Student: The target is a methyltransferase FkbM domain-containing protein from a viral metagenome: MLIPMIFSTFPECIPEKGILHVGAHMCEERALYNSINVGDNDILWIEAICETVTYVKTVNDNINIIQSVITDKDDENINFMITNNTESSSIFNFGTHAIEHPQIFEIERRQLKSITLNTLFERNNISYDRYDFIKIDIQGAELKALKGAVCILPYIKAIYTQVNVNMLYEGTGLMTELDEYLATFNFKRVMTIMTQHGNGESLYIKNYDKNGPIAGNFIDINEESLPVVNYSPTNGPPPEVTS

The starting minibinder is: KNEGVKKFLFDEIKAAKENSTTEKSKKSVKEFEKAVNDYLASDEDNVIFVVGYDKDGDFPAHIIDLDKL

Predicted starting complex, target first:
């Protein structure tokens, strides 16, 4: 998890109104959000798996979590895939994920109805300007979720989202497509953490005007922010290949 | 190596070269390009890439070897 590095590097992105977190899983980031003065009442968590939502409510007081399958369309029938580790669960089938992570596999299919973020806010009487930061981790459906948030995006100052340069899931909106869509709301991708598997996380900032275009400048990362080992040809043997 | 990741890395290098205006940033881009090419020539397969856009234009990109953490 690299959220602390983001806020230390771009302190202007620290939420002032609150966080919309799409793809909550077990709400693991709750303590981190509280540590940057985002209280529980200022976080909206969204999770598709009802058992996970029930568990989270059982073990946490005052957690604002809603069960929903977030896409770009309301009331669409979704054949939702649940995996053995639940975190890799998605509205999509596996693409290259099956090759990259063979230990993770489907255990269940569940028929669920989709909802857009716009409609979810309306049905729950949540003002479109309630939150100013979005975190998204929904295993390939991030572009769809953002396309369903047209009414909310004008009030968001930063987005931290999972991104993909391959289709780990079939139907995944790729990072280049996210870049194009979010640019129409004046977001620029300013930082990306990419794995060798072609999935990663990116920070988008609205109205980021320093030195022009999306990506291409670099931030000095120090030991206090993140353990970093600069690559050097003399830093020992190559790792074993274990795909 | 993953072809999507290779394309990502070279696209980021290209954009960084086009946007570098200081000697410090140009040096950082050259260092990152060399590190990417060394990675591509190696058998290393447990790494992450951190590529950023700093507000002052001087963010050095890194390759992090997860086996050395």
């Amino acid at each position: 998890m690299l959220i602390p590095m983001i806020f230390s590097t771009f302190p202007e992105c620290i939420p002032e109104k609150g966080i919309l977190h799409v793809g909550a899983h077990m709400c693991e980031e709750r303590a981190l959000y509280n540590s940057i003065n985002v209280g529980d009442n200022d976080i909206l968590w969204i999770e598709a798996i009802c058992e996970t939502v029930t568990y989270v409510k059982t073990v946490n007081d005052n957690i604002n979590i809603i069960q929903s399958v977030i896409t770009d369309k309301d009331d669409e029938n979704i054949n939702f895939m649940i995996t053995n580790n639940t975190e890799s669960s998605s509205i999509f089938n596996f693409g290259t994920h099956a090759i990259e992570h063979p230990q993770i596999f489907e255990i269940e299919r569940r028929q669920l109805k989709s909802i857009t973020l716009n409609t979810l806010f309306e049905r729950n009487n949540i003002s479109y300007d309630r939150y100013d930061f979005i975190k998204i981790d929904i295993q390939g459906a991030e572009l769809k979720a953002l396309k369903g948030a047209v009414c909310i995006l004008p009030y968001i100052k930063a987005i931290y989202t999972q991104v993909n340069v391959n289709m780990l899931y079939e139907g995944t909106g790729l990072m280049t497509e996210l870049d194009e869509y979010l640019a129409t709301f004046n977001f620029k991708r300013v930082m990306t953490i990419m794995t060798q598997h072609g999935n990663g996380e990116s920070l988008y900032i609205k109205n980021y005007d320093k030195n022009g275009p999306i990506a291409g400048n670099f931030i000095d990362i120090n030991e206090e922010s993140l353990p970093v080992v600069n690559y050097s040809p003399t830093n020992g043997p190559p790792p074993e290949v274990t795909s | 190596k993953n072809e999507g990741v290779k394309k990502f890395l070279f696209d980021e290098i290209k954009a960084a070269k086009e946007n570098s205006t200081t000697e410090k940033s140009k040096k950082s881009v050259k260092e990152f390009e060399k590190a990417v090419n060394d990675y591509l020539a190696s058998d290393e397969d447990n790494v992450i890439f951190v590529v950023g856009y700093d507000k002052d234009g001087d963010f050095p990109a890194h390759i992090i070897d997860l086996d050395k953490l």

All structures and binding effects here are a model's best guesses, not measurements.

Do the edits A16M, F32W and Y39E hurt the binder's predicted binding?

Tutor: No, it is essentially unchanged, so the starting design remains the incumbent. M16 only brushes target P213 and A215, position 32 has no steady contact before or after, and E39 gives up tyrosine's faint touch on target Q196 and Y231. These helical positions seem peripheral to binding.

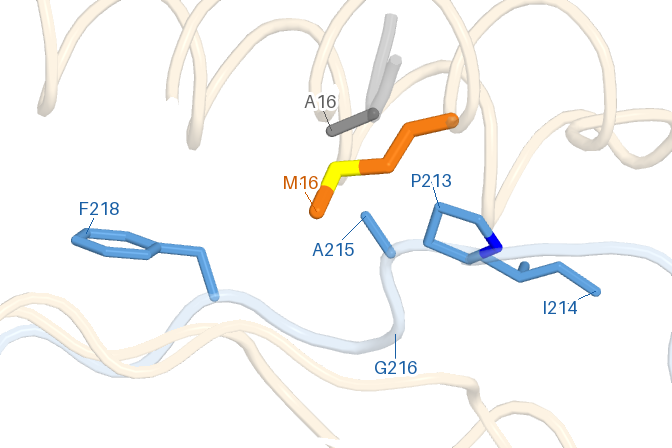
A16M near target P213 and A215, with the old side chain gray, the new one orange and target residues blue. Throughout, dashed lines are the polar contacts of just the one model drawn; only those that persist from model to model count as bonds in the text.

Student: Tell me whether the E12D, N46K mutant gains or loses predicted affinity.

Tutor: It loses predicted affinity. D12 keeps the glutamate's salt bridge to target R189, and K46 grazes target Q196 as asparagine does. The shorter aspartate may strain to reach its partner, but these contacts don't explain the loss.

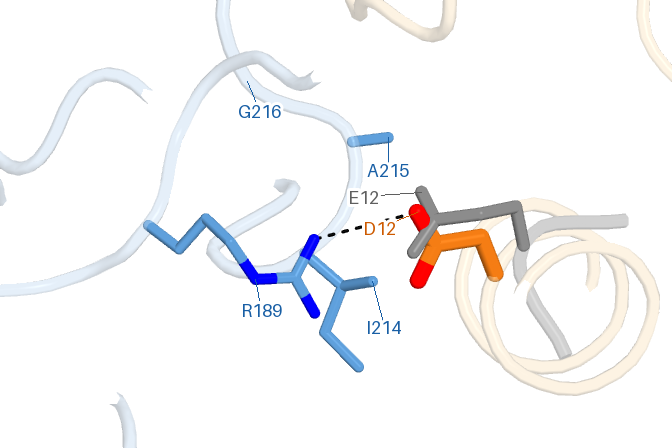
E12D beside target R189.

Student: Is the F32N, I64Y mutant an improvement over the incumbent?

Tutor: No, it is a predicted step backward. On the binder's second strand, I64 rests against target V228. Tyrosine instead meets target I221, N222, E223 and L226, hydrogen bonding to the I221 backbone. But the binder shifts, and its D45 and V47 lose their backbone hydrogen bonds to target Q196, which may outweigh the gain. N32 has no steady target contact, though it could weaken the binder's fold.

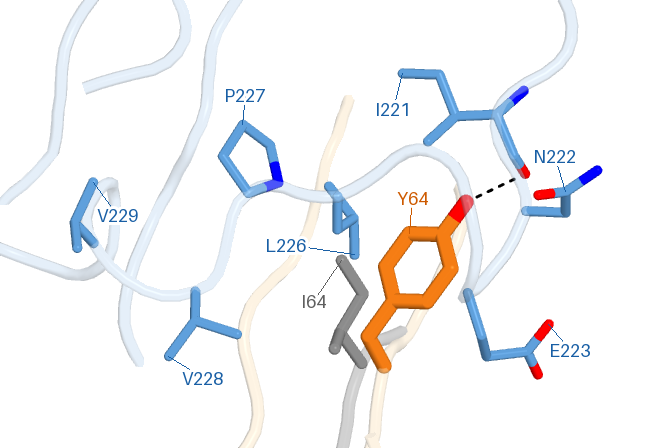
I64Y among target I221, N222, E223, L226 and V228.

Student: Do Y39M and V47S hurt binding?

Tutor: Yes, they are predicted to. V47, on the binder's first strand, hydrogen bonds through its backbone to target Q196, whereas S47 only skims target M194, T195 and Q196. Serine favors strands less than valine does, so the backbone may sit less firmly. M39 also loses tyrosine's light contacts, though an earlier mutant tolerates that.

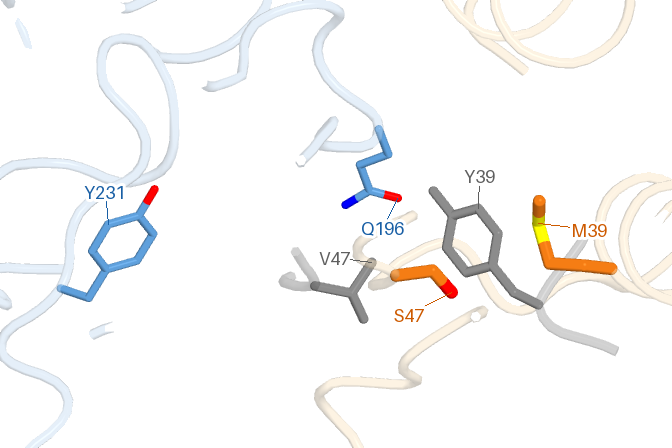
V47S and Y39M with target Q196 and Y231.

Student: Does the F8Y, D67S mutant gain or lose affinity?

Tutor: Neither; predicted affinity is about the same, and the incumbent stays. F8, on the first helix, nestles against target V165, M175, T192 and M194. Tyrosine keeps all but T192, suggesting that this largely hydrophobic patch accepts either aromatic ring. Position 67 stays out of steady contact.

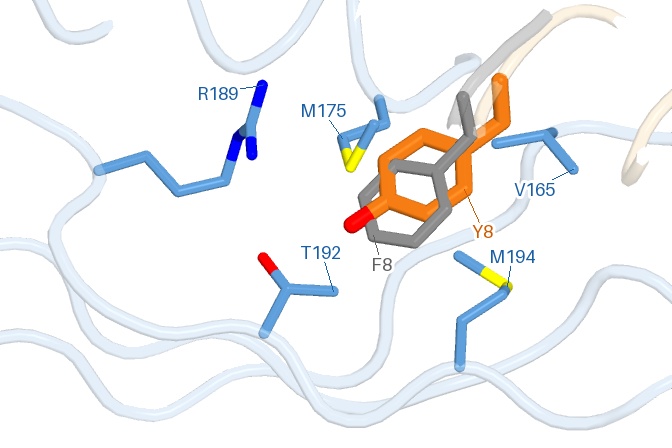
F8Y against target V165, M175, T192 and M194.

Student: Is V29F with I64Y an improvement?

Tutor: No, the model puts it behind the incumbent. This time Y64 finds no steady partner to replace isoleucine's contact with target V228, and position 29 has none before or after. Both Y64 mutants fare worse, which hints at a poor fit for the bulky ring, although each carries another edit.

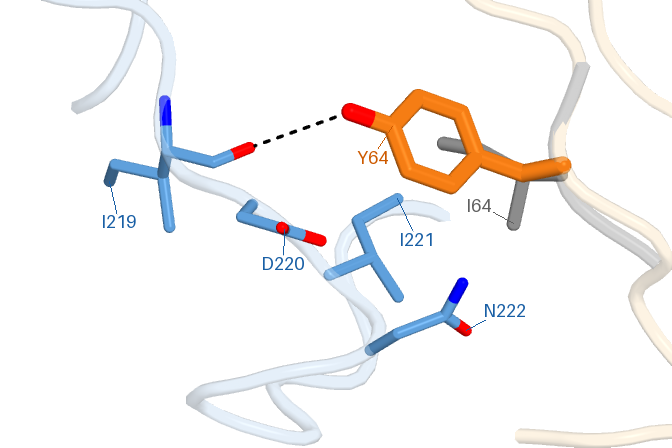
I64Y near target I221 and N222, with the old binder laid onto the new pose.

Student: Do E12Q, D43N and D65T hurt binding?

Tutor: Yes, predicted binding weakens. Neutral Q12 reduces the salt bridge with target R189 to a glancing contact, a plausible cause. However, T65 also loses a faint touch on target V229, and binder D45 loses its backbone hydrogen bond to target Q196. Position 43 has no steady contact either way.

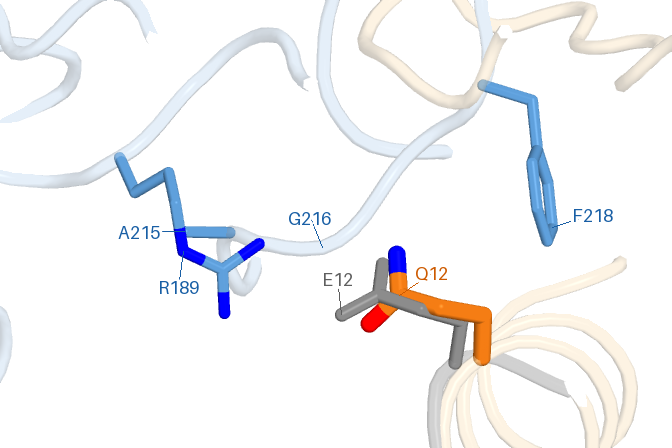
E12Q beside target R189.

Student: Tell me whether the F49L, V50I mutant gains or loses affinity.

Tutor: It is expected to lose affinity. Both edits lie on the binder's first strand, which pairs with a target strand. L49 preserves the backbone hydrogen bond and packing with target M194. V50 sits against target I193 and I221, but I50 makes only loose contacts around I193. The extra methylene may crowd a snug site, though losing the ring at 49 could also matter.

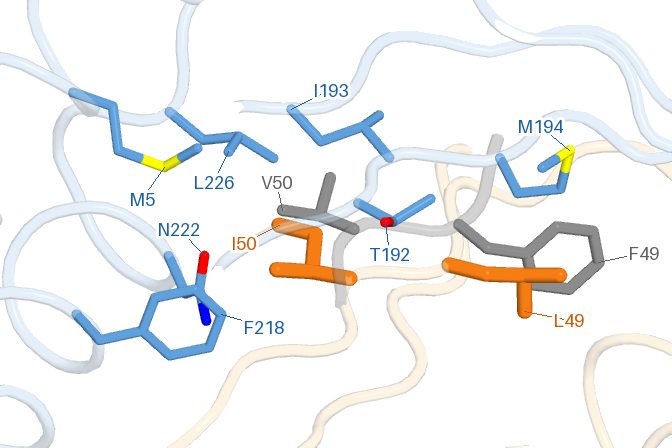
V50I and F49L with target M5, T192, I193 and M194.

Student: Is the F8P, A35V mutant an improvement?

Tutor: No, it is a large predicted step backward, and the model cannot place the binder reliably. Proline removes the ring lying against target M175 and M194 and tends to break helices, so it is the likelier culprit. A35 only grazes target Y231, but valine there might disturb the second helix.

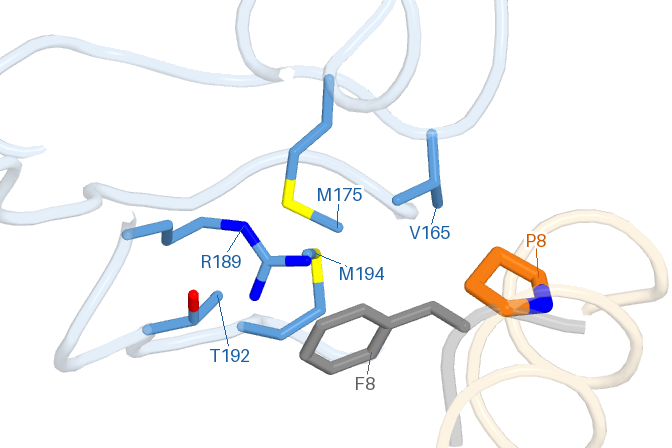
F8P by target V165, M175, T192 and M194.

Student: Do A35F and F49Y hurt binding?

Tutor: Yes, severely, according to the prediction. Y49 retains the hydrogen bond and packing with target M194, while F35 loses alanine's slight contact. Both ends of the binder's first strand suffer: V47 loses its backbone hydrogen bond to target Q196, and Y53 loses its own to target V190. Added bulk at either edited position may distort the strand's seating.

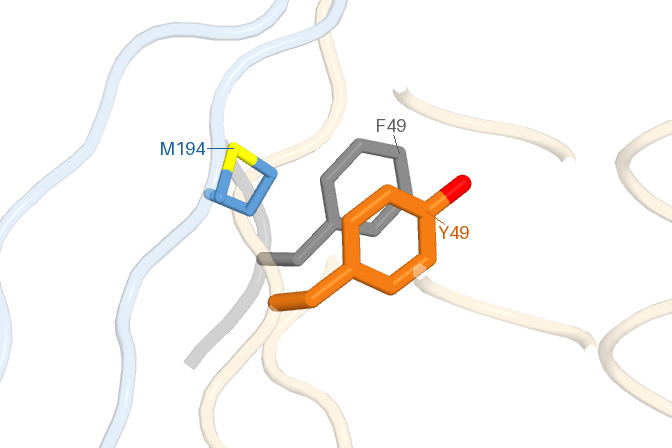
F49Y against target M194.

Student: Does the E44L, H62T mutant gain or lose affinity?

Tutor: It gains predicted affinity and becomes the incumbent. L44, in a loop, gives up glutamate's contact with target Y231. On the second strand, T62 touches target I221 more lightly than histidine does, while binder P60 now settles against I221. A small, strand-favoring threonine may let the binder seat better, but the contacts offer no clear explanation, and neither edit appears alone.

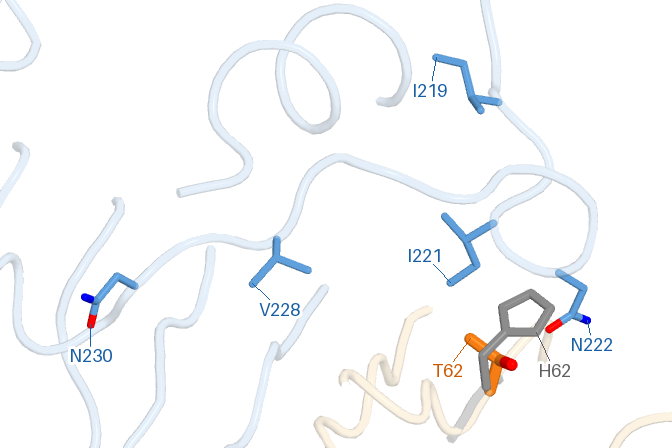
H62T near target I221.

Student: Is adding F10L, I48D and A61P an improvement over this new incumbent?

Tutor: No, it is a step backward in predicted binding. D48 still lies against target T195, but puts a charge where isoleucine offers a hydrophobic surface. Positions 10 and 61 have no steady target contact, though proline may disrupt the second strand. Binder P60 loses target I221, while binder F59 picks up target T9. Either the charge or the proline could account for the loss.

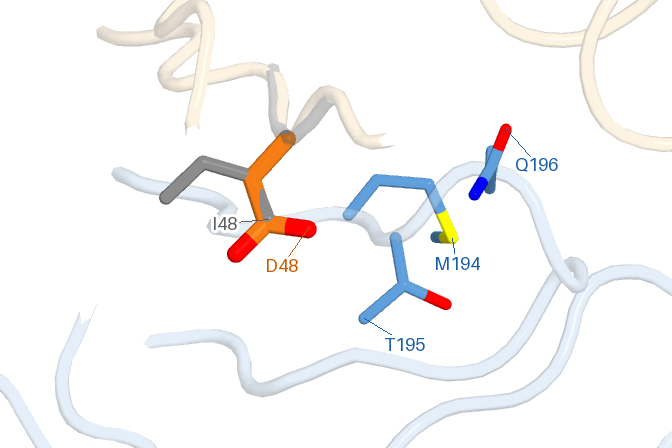
I48D beside target T195, with the old binder laid onto the new pose.

Student: Do V5E, F8I and V50T hurt binding?

Tutor: Yes, the predicted loss is large, and no trustworthy binding pose emerges. In the incumbent, V5 leans on target Q196, F8 covers the patch around target M175 and M194, and V50 meets target I193. Adding a charge, removing the ring and introducing a hydroxyl probably erode that packing, but their shares can't be separated.

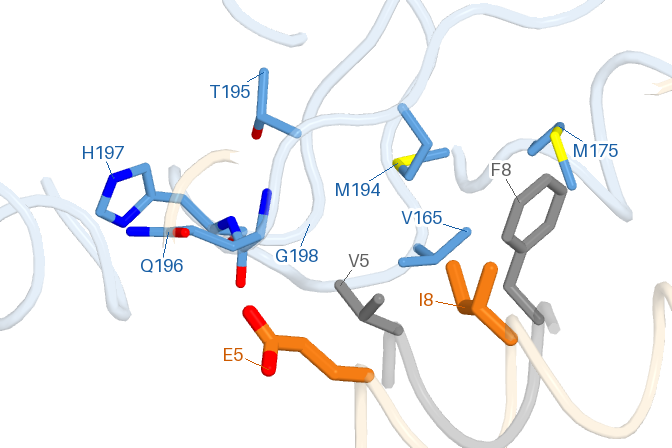
F8I and V5E near target V165, M175, M194 and Q196, with the mutant laid onto the earlier design's pose.

Student: Tell me whether the Y53W, P60S mutant gains or loses affinity.

Tutor: It gains affinity in the model, so both edits carry forward. W53 keeps the backbone hydrogen bond to target V190 and adds side-chain packing there. S60 gives up proline's contacts with target F218 and I221, but restores a backbone NH, which may relax the second strand. Either edit could be responsible.

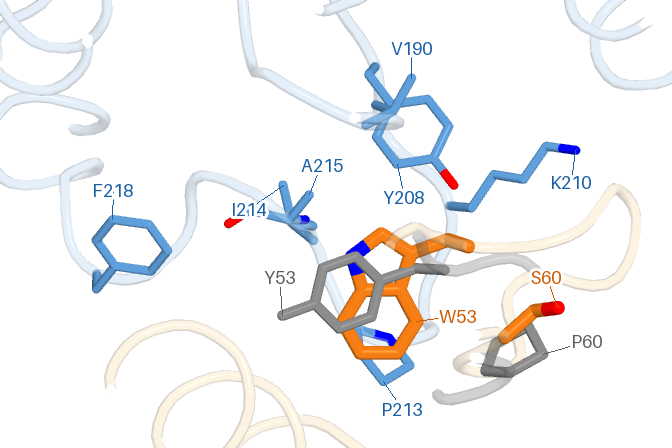
Y53W and P60S with target V190, Y208, K210 and F218.

Student: Is the N2D, G4N, W53Y mutant an improvement over the incumbent?

Tutor: Yes, a predicted improvement, and it takes over. D2 keeps a hydrogen bond to target N166 but loses the one to target H197's backbone. Where glycine merely brushes the target, N4 hydrogen bonds to N166 and packs against V165, which binder F8 no longer contacts. The restored Y53 keeps its backbone bond to target V190, hydrogen bonds to target K188, and lies against K188, V190, Y208 and K210. The new polar contacts plausibly help, and tryptophan seems unnecessary at 53.

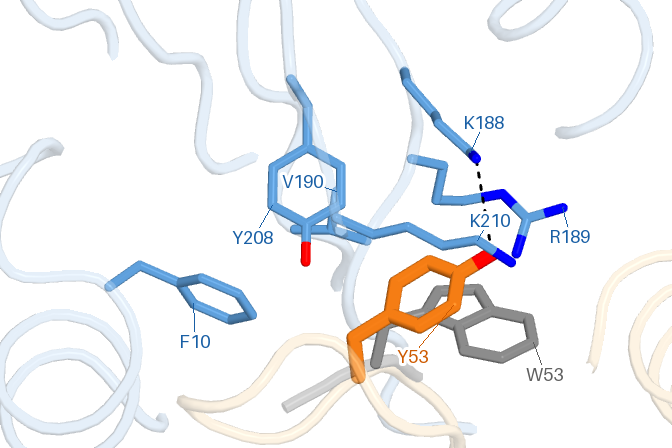
W53Y among target K188, V190, Y208 and K210, with the old binder laid onto the new pose.

Student: Which design is best overall?

Tutor: That last mutant, carrying N2D, G4N, E44L, P60S and H62T. It is predicted to bind far better than the start, with a confidently modelled interface in which S60 now hydrogen bonds to the backbone of target L226. Its sequence is: KDENVKKFLFDEIKAAKENSTTEKSKKSVKEFEKAVNDYLASDLDNVIFVVGYDKDGDFSATIIDLDKL

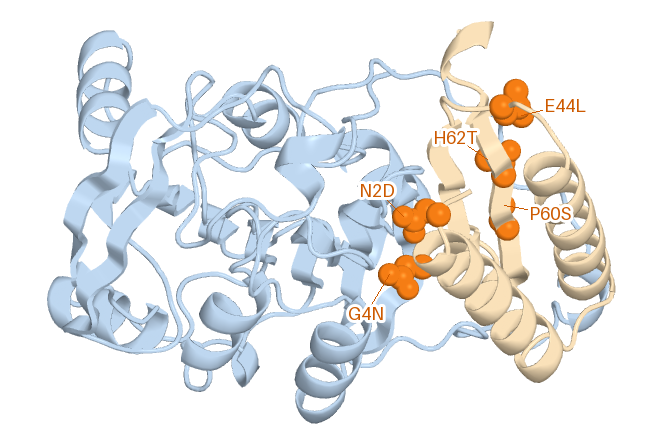
The final complex, with the target pale blue, the binder pale orange and side chains that differ from the start as orange spheres.

Student: What does this target want from a binder?

Tutor: The predictions favor a well-seated strand, with the backbones of binder F49, V51 and Y53 bonded to target M194, T192 and V190, and those of binder residues 45 to 47 to target Q196. Its side chains are best kept hydrophobic or aromatic: valine at 47 and 50, isoleucine at 48, phenylalanine at 49, and tyrosine at 53, reaching target K188.

On the first helix, they favor valine at 5, an aromatic ring at 8 against target M175 and M194, and glutamate at 12 facing target R189. Hydrogen-bonding residues at 2 and 4 suit target N166, and small polar residues fit at 60 and 62.

Since every mutant combines edits, the cautions are inferences. The predictions disfavor proline at 8 or 61, polar replacements at 47, 48 or 50, a shortened or neutralized side chain at 12, and extra bulk at 35, 50 or 64, especially when it unsettles the paired strand.